Design review of a minibinder against clostridial holo-[acyl-carrier-protein] synthase

The target was holo-[acyl-carrier-protein] synthase from Clostridia.

Target sequence: MVIGVGTDLVEIQRMKRACERDSFMAYTFTEQERRQARESISSLAGDFAVKEAVAKALGTGFRGFGPKAIEALRDELGKPYVKLYDGAAKRARELGIREIQVSISNTREHALAFAVAQGEGSGENEVFIDGKTGKSRRCLFHGEDENSLYGADGEGSSGGGSEYSGDDR

Starting binder sequence: GDDDDEERERRIDRVLREIKREMRATAEMINELAQRPDAPKSPENQRELYRLIRELADLVQQFIAYAKEKERLRQ

Predicted structure:
Amino acid sequence: MVIGVGTDLVEIQRMKRACERDSFMAYTFTEQERRQARESISSLAGDFAVKEAVAKALGTGFRGFGPKAIEALRDELGKPYVKLYDGAAKRARELGIREIQVSISNTREHALAFAVAQGEGSGENEVFIDGKTGKSRRCLFHGEDENSLYGADGEGSSGGGSEYSGDDR
Amino acid sequence: GDDDDEERERRIDRVLREIKREMRATAEMINELAQRPDAPKSPENQRELYRLIRELADLVQQFIAYAKEKERLRQ
């Protein structure tokens, strides 16, 4: 069964500025994530978006644990997956989460992550992240000038060094 | 002309902002519904959760499609 979901959108230029700070890099990414990204800001933006999306799916943001507690990795086929540690793992166990599925989509300007946290019996009702659902609803265009993304504490993904502290709402 | 391309880009930016708002709102609805104490025992509630998740996935794909269209205009 579905226990939680999260999305996060990271603007790559804002991630680039955040990553210029060694303290941000050391606080946010594990060595394995940094090696995996091979200095690609686009890859790091995807990893960060996953961390924030998963934190939202846990219902806490980064309260009680930091972003390293959610490690965003790739398997041998290149598919993203997560490992949870410390307070993030504790929170997942409290919620009865047995798996978290994640997806990352990049454009030149954005990295978008989507996380679905599921518990026991959830495999019987497969969650599908492919974008082929079609026309179950309409997009309404009336809101304007909203340009932010939520971050760790419900703040946006664009809140990295300069952006991640107050963005991604 | 350049003015037409700039106008299309501004329209795409408005669409992207609206999709982002809708993604946020849909994720919030899913999480609120999933956290209700009776959610696991209600087949109707579970069907609605999966419907909303499919809608969220569709919004994600729409965002990517419009973001790529914006990139095409700037090439």

All structures and effects on binding described here were computed, and none has been tested by experiment.

1. For the N31T/E71Q double mutant, predicted affinity declined relative to the starting binder, which served as the reference. Asn31, in the binder's first helix, had hydrogen-bonded to the backbone of target Val5. Glu71, in the second, had hydrogen-bonded to target Thr107 and the backbone of Arg108. The mutant could not be placed reliably on the target, and the loss could not be assigned to either mutation.

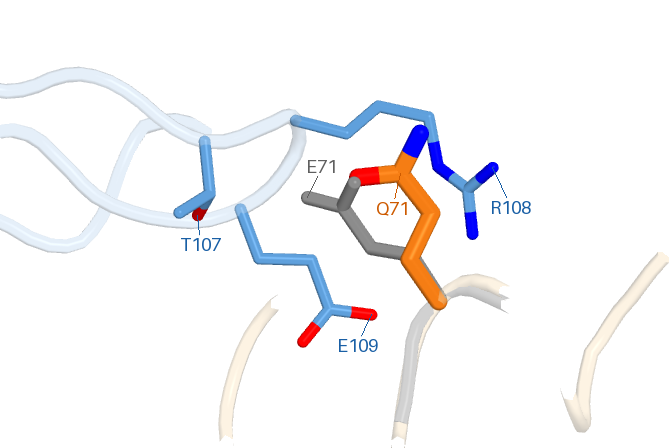
E71Q near target Thr107, Arg108 and Glu109, with the old side chain in gray, the new one in orange and target residues in blue. The close-ups each come from a single predicted structure, whose polar contacts are dashed; the discussion ignores those that don't recur across predictions.

2. Against the target, the Q35R/V60I mutant was predicted to perform better than the reference. In the first helix, Gln35 had made no steady contact, whereas arginine grazed target Ile3 and the stretch from Lys56 to Gly59. In the second, Val60 had rested on target Leu112, and the larger isoleucine also reached Phe114. The binder shifted, bringing its Ile64 against target Thr107. Either mutation could have supplied the gain, and both were carried forward in the new reference.

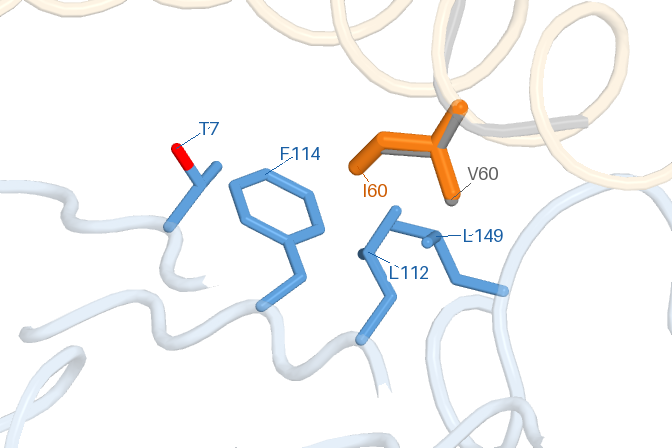
V60I beside target Thr7, Leu112 and Phe114.

3. The I60L mutant lost predicted affinity and was set aside. Leucine still touched target Leu112 and Phe114, but the binder moved, separating its Met23 from target Leu112 and its Ile64 from target Thr107. Since leucine and isoleucine are the same size, the position of the branch probably mattered to how the helices seated.

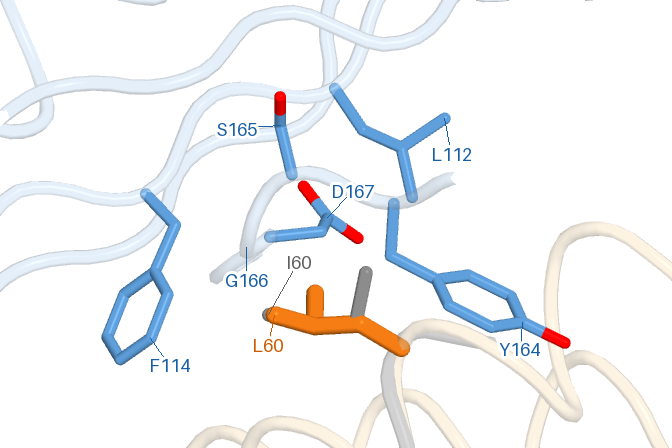
I60L beside target Leu112 and Phe114.

4. With R35W, the binder was predicted to underperform the reference by a wide margin. Arg35 had only brushed target Ile3 and Lys56 through Gly59, yet tryptophan left no dependable binding pose. This edge of the site may accommodate a flexible polar chain more readily than a rigid double ring.

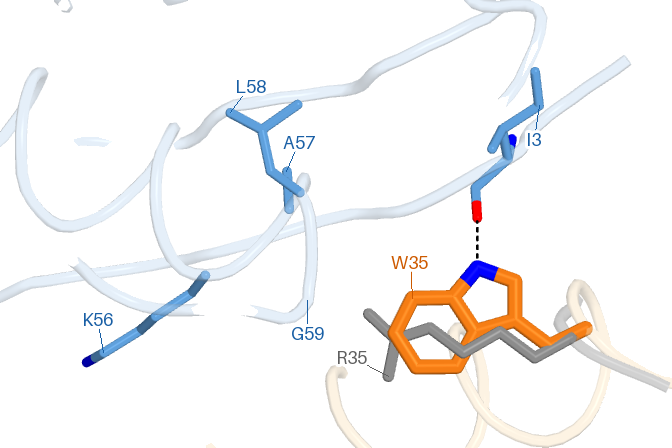
R35W near target Ile3 and Lys56 through Gly59.

5. For the N31Y mutant, modeled affinity fell sharply. The amide of binder Asn31 had hydrogen-bonded to the backbone of target Val5, in a strand, and with tyrosine the binding pose became uncertain. A long aromatic side chain presumably could not reproduce that short polar link.

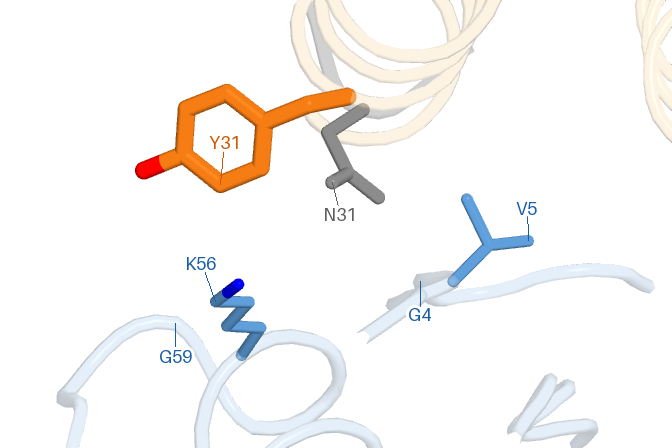
N31Y near target Gly4, Val5, Lys56 and Gly59.

6. The E71Q single mutant was expected to perform worse than the reference. Glutamine kept the hydrogen bond to the backbone of target Arg108 but lost the bond and packing with Thr107. Binder Ile64 also left Thr107, although binder Lys20 gained contact with target Leu9. The charged carboxylate appeared to hold this target loop better than a neutral amide. Because a pose survived here, N31T may have contributed to its loss in the first mutant.

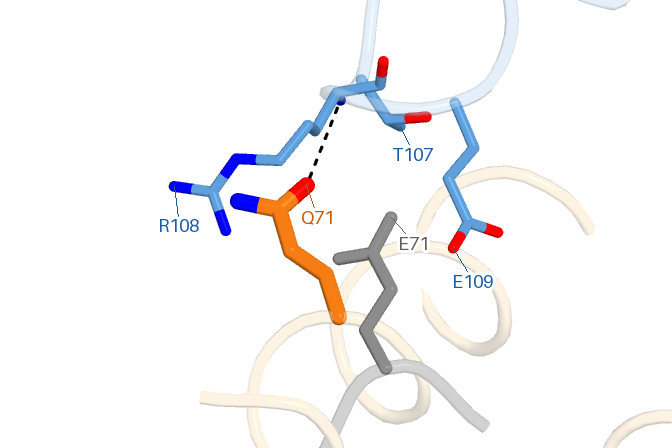
E71Q beside target Thr107, Arg108 and Glu109.

7. The L56F mutant gave up predicted affinity. Like leucine at this position in the second helix, phenylalanine lay against target Thr7 and Phe114. The binder shifted, and its Lys20 met target Leu9. No lost contact explained the decline, though the ring may have fitted less comfortably.

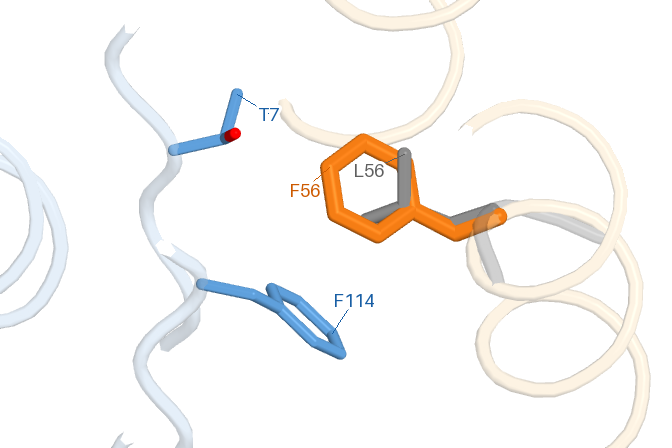
L56F beside target Thr7 and Phe114.

8. Introducing A27L left the binder far behind the reference in predicted binding. Ala27, in the first helix, had made only marginal contact with target Val5, and leucine yielded no trustworthy pose. A branched, wholly nonpolar side chain may have been a poor match for the polar groups along the neighboring target strand.

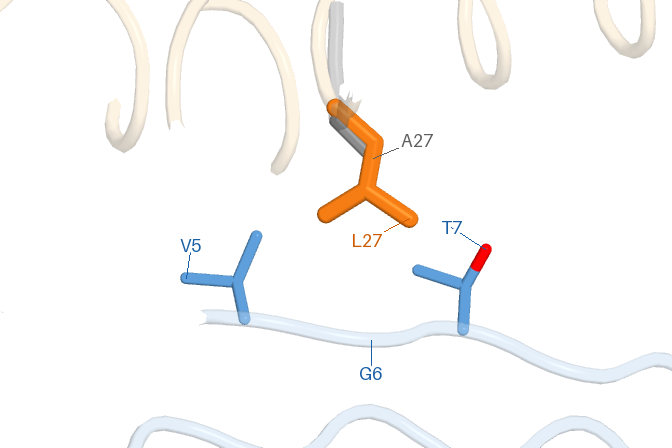
A27L near target Val5, Gly6 and Thr7.

9. For the F63R mutant, computed affinity dropped steeply. Phe63, in the second helix, had covered target Leu9 and Leu112, and with arginine the complex could not be modeled with confidence. Exchanging an aromatic face for a charge over two leucines probably removed an important hydrophobic anchor.

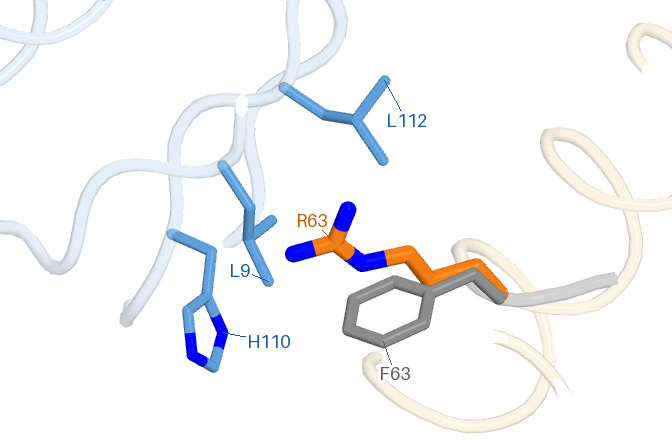
F63R near target Leu9, His110 and Leu112.

10. The F63W mutant was predicted to perform better than the reference and replaced it. Tryptophan retained the contacts with target Leu9 and Leu112 and extended to His110. As the pose adjusted, binder Lys20 reached target Leu9, while binder Ile64 lost target Thr107. The broader ring likely helped by covering more of the patch while preserving its hydrophobic character.

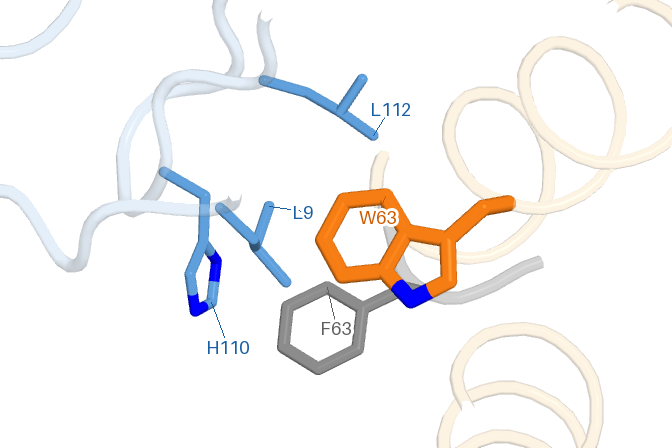
F63W beside target Leu9, His110 and Leu112.

11. The A27E mutant gained greatly in predicted affinity and became the reference. Where alanine had scarcely reached target Val5, glutamate lay along Gly6 and hydrogen-bonded to both the backbone and side chain of Thr7. The binder resettled, with its Ile53 meeting target Phe114 and its Ile64 regaining Thr107, although its Glu71 came close to the like-charged target Glu109. The contrast with leucine suggested that the position had room for a longer side chain, provided it could satisfy the strand's polar groups.

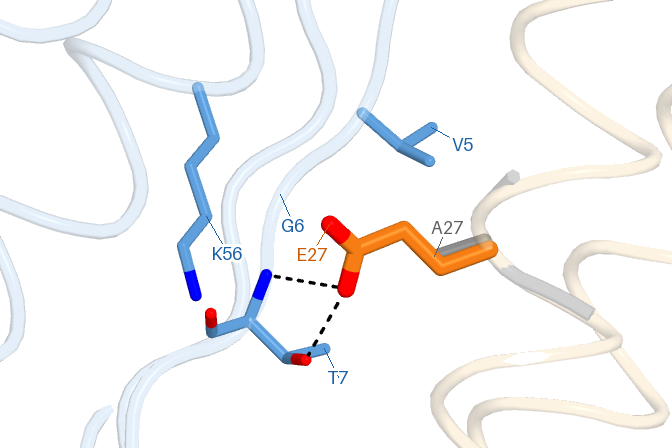
A27E near target Val5, Gly6, Thr7 and Lys56.

12. With I53V, the binder was predicted to perform like the reference, which was retained. Ile53, in the second helix, had touched target Val2, Val5, Phe114 and Val116. Valine kept only Val2 and picked up Val127. In the shifted pose, binder Glu27 gained target Val5, and binder Glu71 no longer pressed against target Glu109. These changes may have offset the reduced packing.

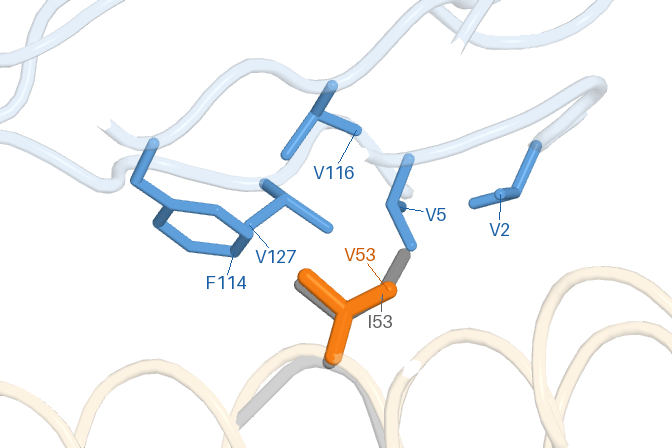
I53V near target Val2, Val5, Phe114, Val116 and Val127.

13. For the D13S mutant, predicted affinity held steady, and the mutation was not kept. Neither aspartate nor serine at this position in the first helix made lasting contact with the target. The pose moved, but removing a charge away from the interface seemed to matter little.

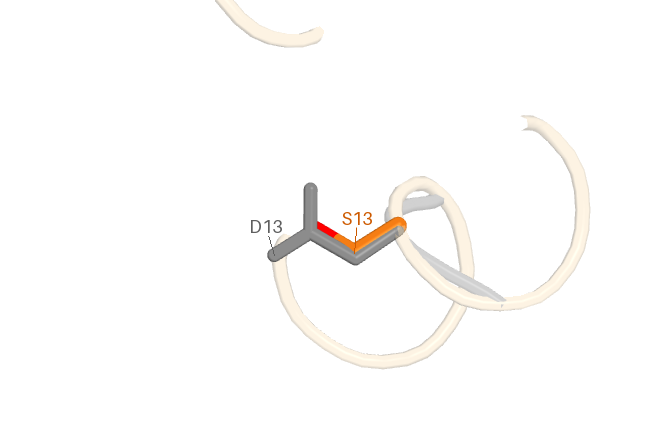
D13S, with no target residue close enough to be drawn.

14. The Q75A mutant was computed to perform on par with the reference and was not adopted. The binder's last residue had no stable target contact as either glutamine or alanine, which probably explained the tolerance despite a shift in pose.

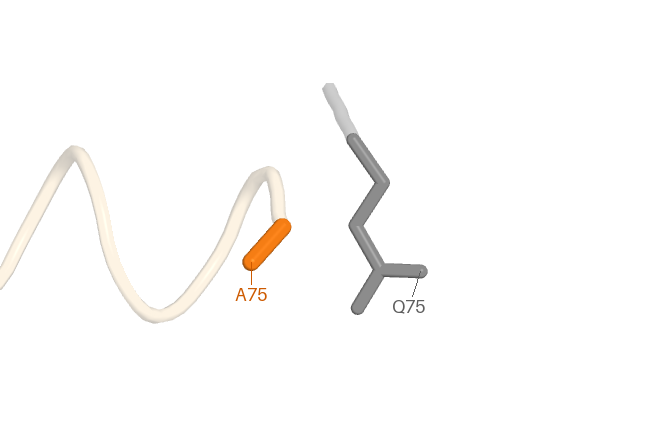
Q75A, with no target residue near enough to appear.

15. The I53V/K68R double mutant kept its predicted affinity, leaving the reference unchanged. Binder Val53 retained only target Val2 of isoleucine's four partners. Farther along the second helix, Lys68 had leaned on target Thr107, whereas arginine hydrogen-bonded to the backbone of Asn106. The binder shifted, and its Glu71 again lost contact with target Glu109. Since I53V alone had been neutral, there was no sign that arginine added anything.

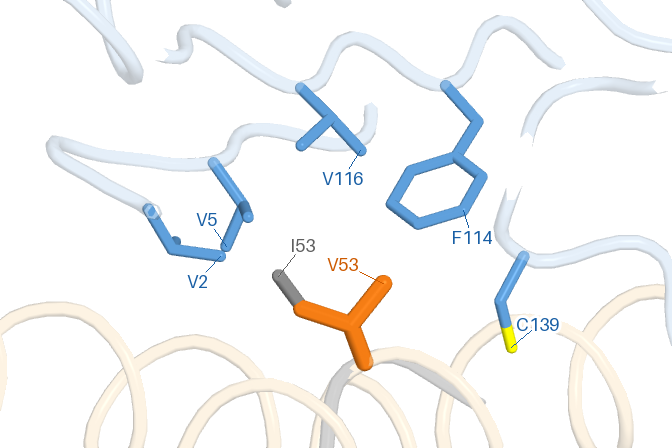
I53V near target Val2, Val5, Phe114 and Val116.

16. With K68R alone, modeled binding resembled that of the reference, so lysine stayed. In a shifted pose, arginine kept the contact with target Thr107 and added the hydrogen bond to the Asn106 backbone. The extra bond brought no clear benefit, perhaps because it merely replaced one with water.

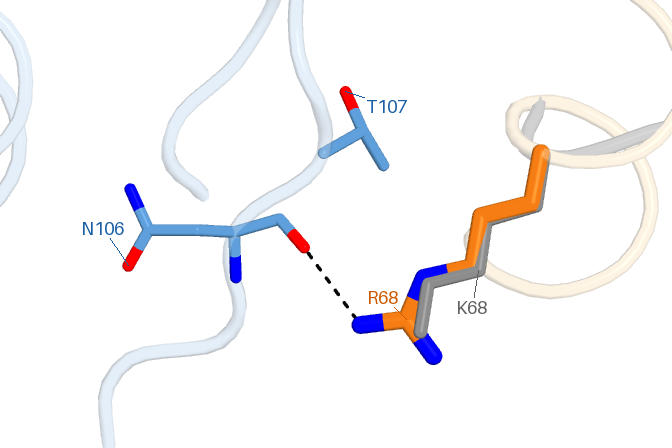
K68R beside target Asn106 and Thr107.

17. For the P40A mutant, expected affinity was essentially unchanged, and proline was retained. Both residues, in the loop between the binder's helices, touched target Met1, although the pose shifted. This peripheral contact apparently did not require the proline ring.

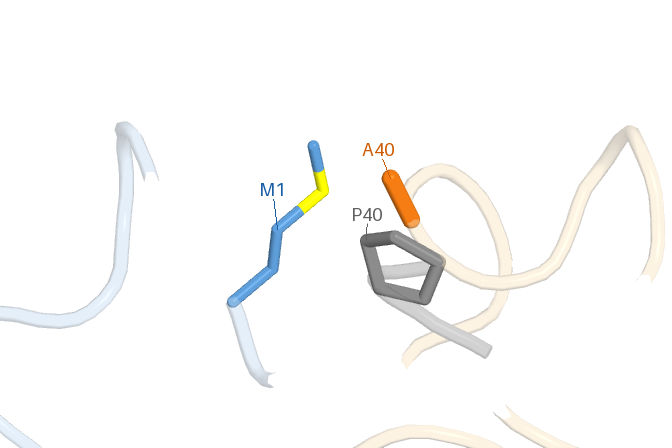
P40A beside target Met1.

18. Against the target, the I53Y mutant was predicted to perform far worse than the reference. Tyrosine kept target Phe114 and Val116 but lost Val2 and Val5. The binder was displaced, pulling its Leu49 and Tyr50 off target Val2 and its Met23 off target Leu112. As the smaller valine had been tolerated with fewer contacts, the likely problem was a bulky, polar-tipped ring disturbing the surrounding packing.

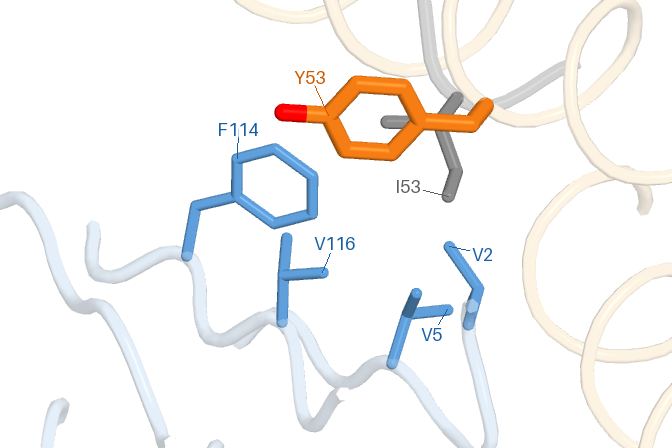
I53Y near target Val2, Val5, Phe114 and Val116.

The best design overall was mutant 11, which carried A27E, Q35R, V60I and F63W. It had a confidently modeled interface and was predicted to bind far better than the starting binder.

Final binder sequence: GDDDDEERERRIDRVLREIKREMRATEEMINELARRPDAPKSPENQRELYRLIRELADLIQQWIAYAKEKERLRQ

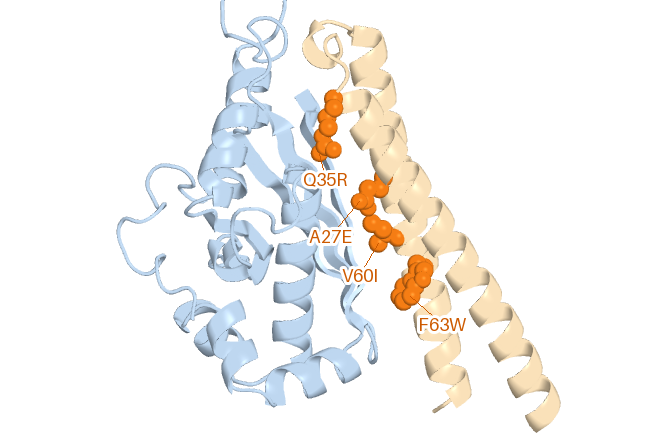
The final complex, with the target in pale blue, the binder in pale orange and the side chains that differ from the start as orange spheres.

The predictions favored a closely fitted hydrophobic face laid across the target's strands. On the binder's second helix, that meant isoleucine or valine at 53 near target Val2, leucine at 56 over Thr7 and Phe114, isoleucine at 60 over Leu112 and Phe114, and a broad aromatic, preferably tryptophan, at 63 over Leu9, His110 and Leu112. Binder Met23, Ile30, Leu49, Tyr50 and Ile64 completed this face but were not varied. Aromatic rings at 53 and 56, leucine at 60 and arginine at 63 were disfavored.

Beside that face, the models favored polar side chains matched to the target's backbone and hydroxyl groups. Binder Glu27, bonded to target Thr7, gave the largest predicted gain. Binder Asn31 held the backbone of target Val5, and binder Glu71 suited the target loop at Thr107 and Arg108 better than glutamine did. Binder Arg35 reached the backbone of target Ala57 in the final model, though its benefit was never separated from that of Ile60. The substitutions to avoid here were leucine at 27, tyrosine at 31 and tryptophan at 35, while those tried at binder positions 13, 40, 68 and 75 made little predicted difference.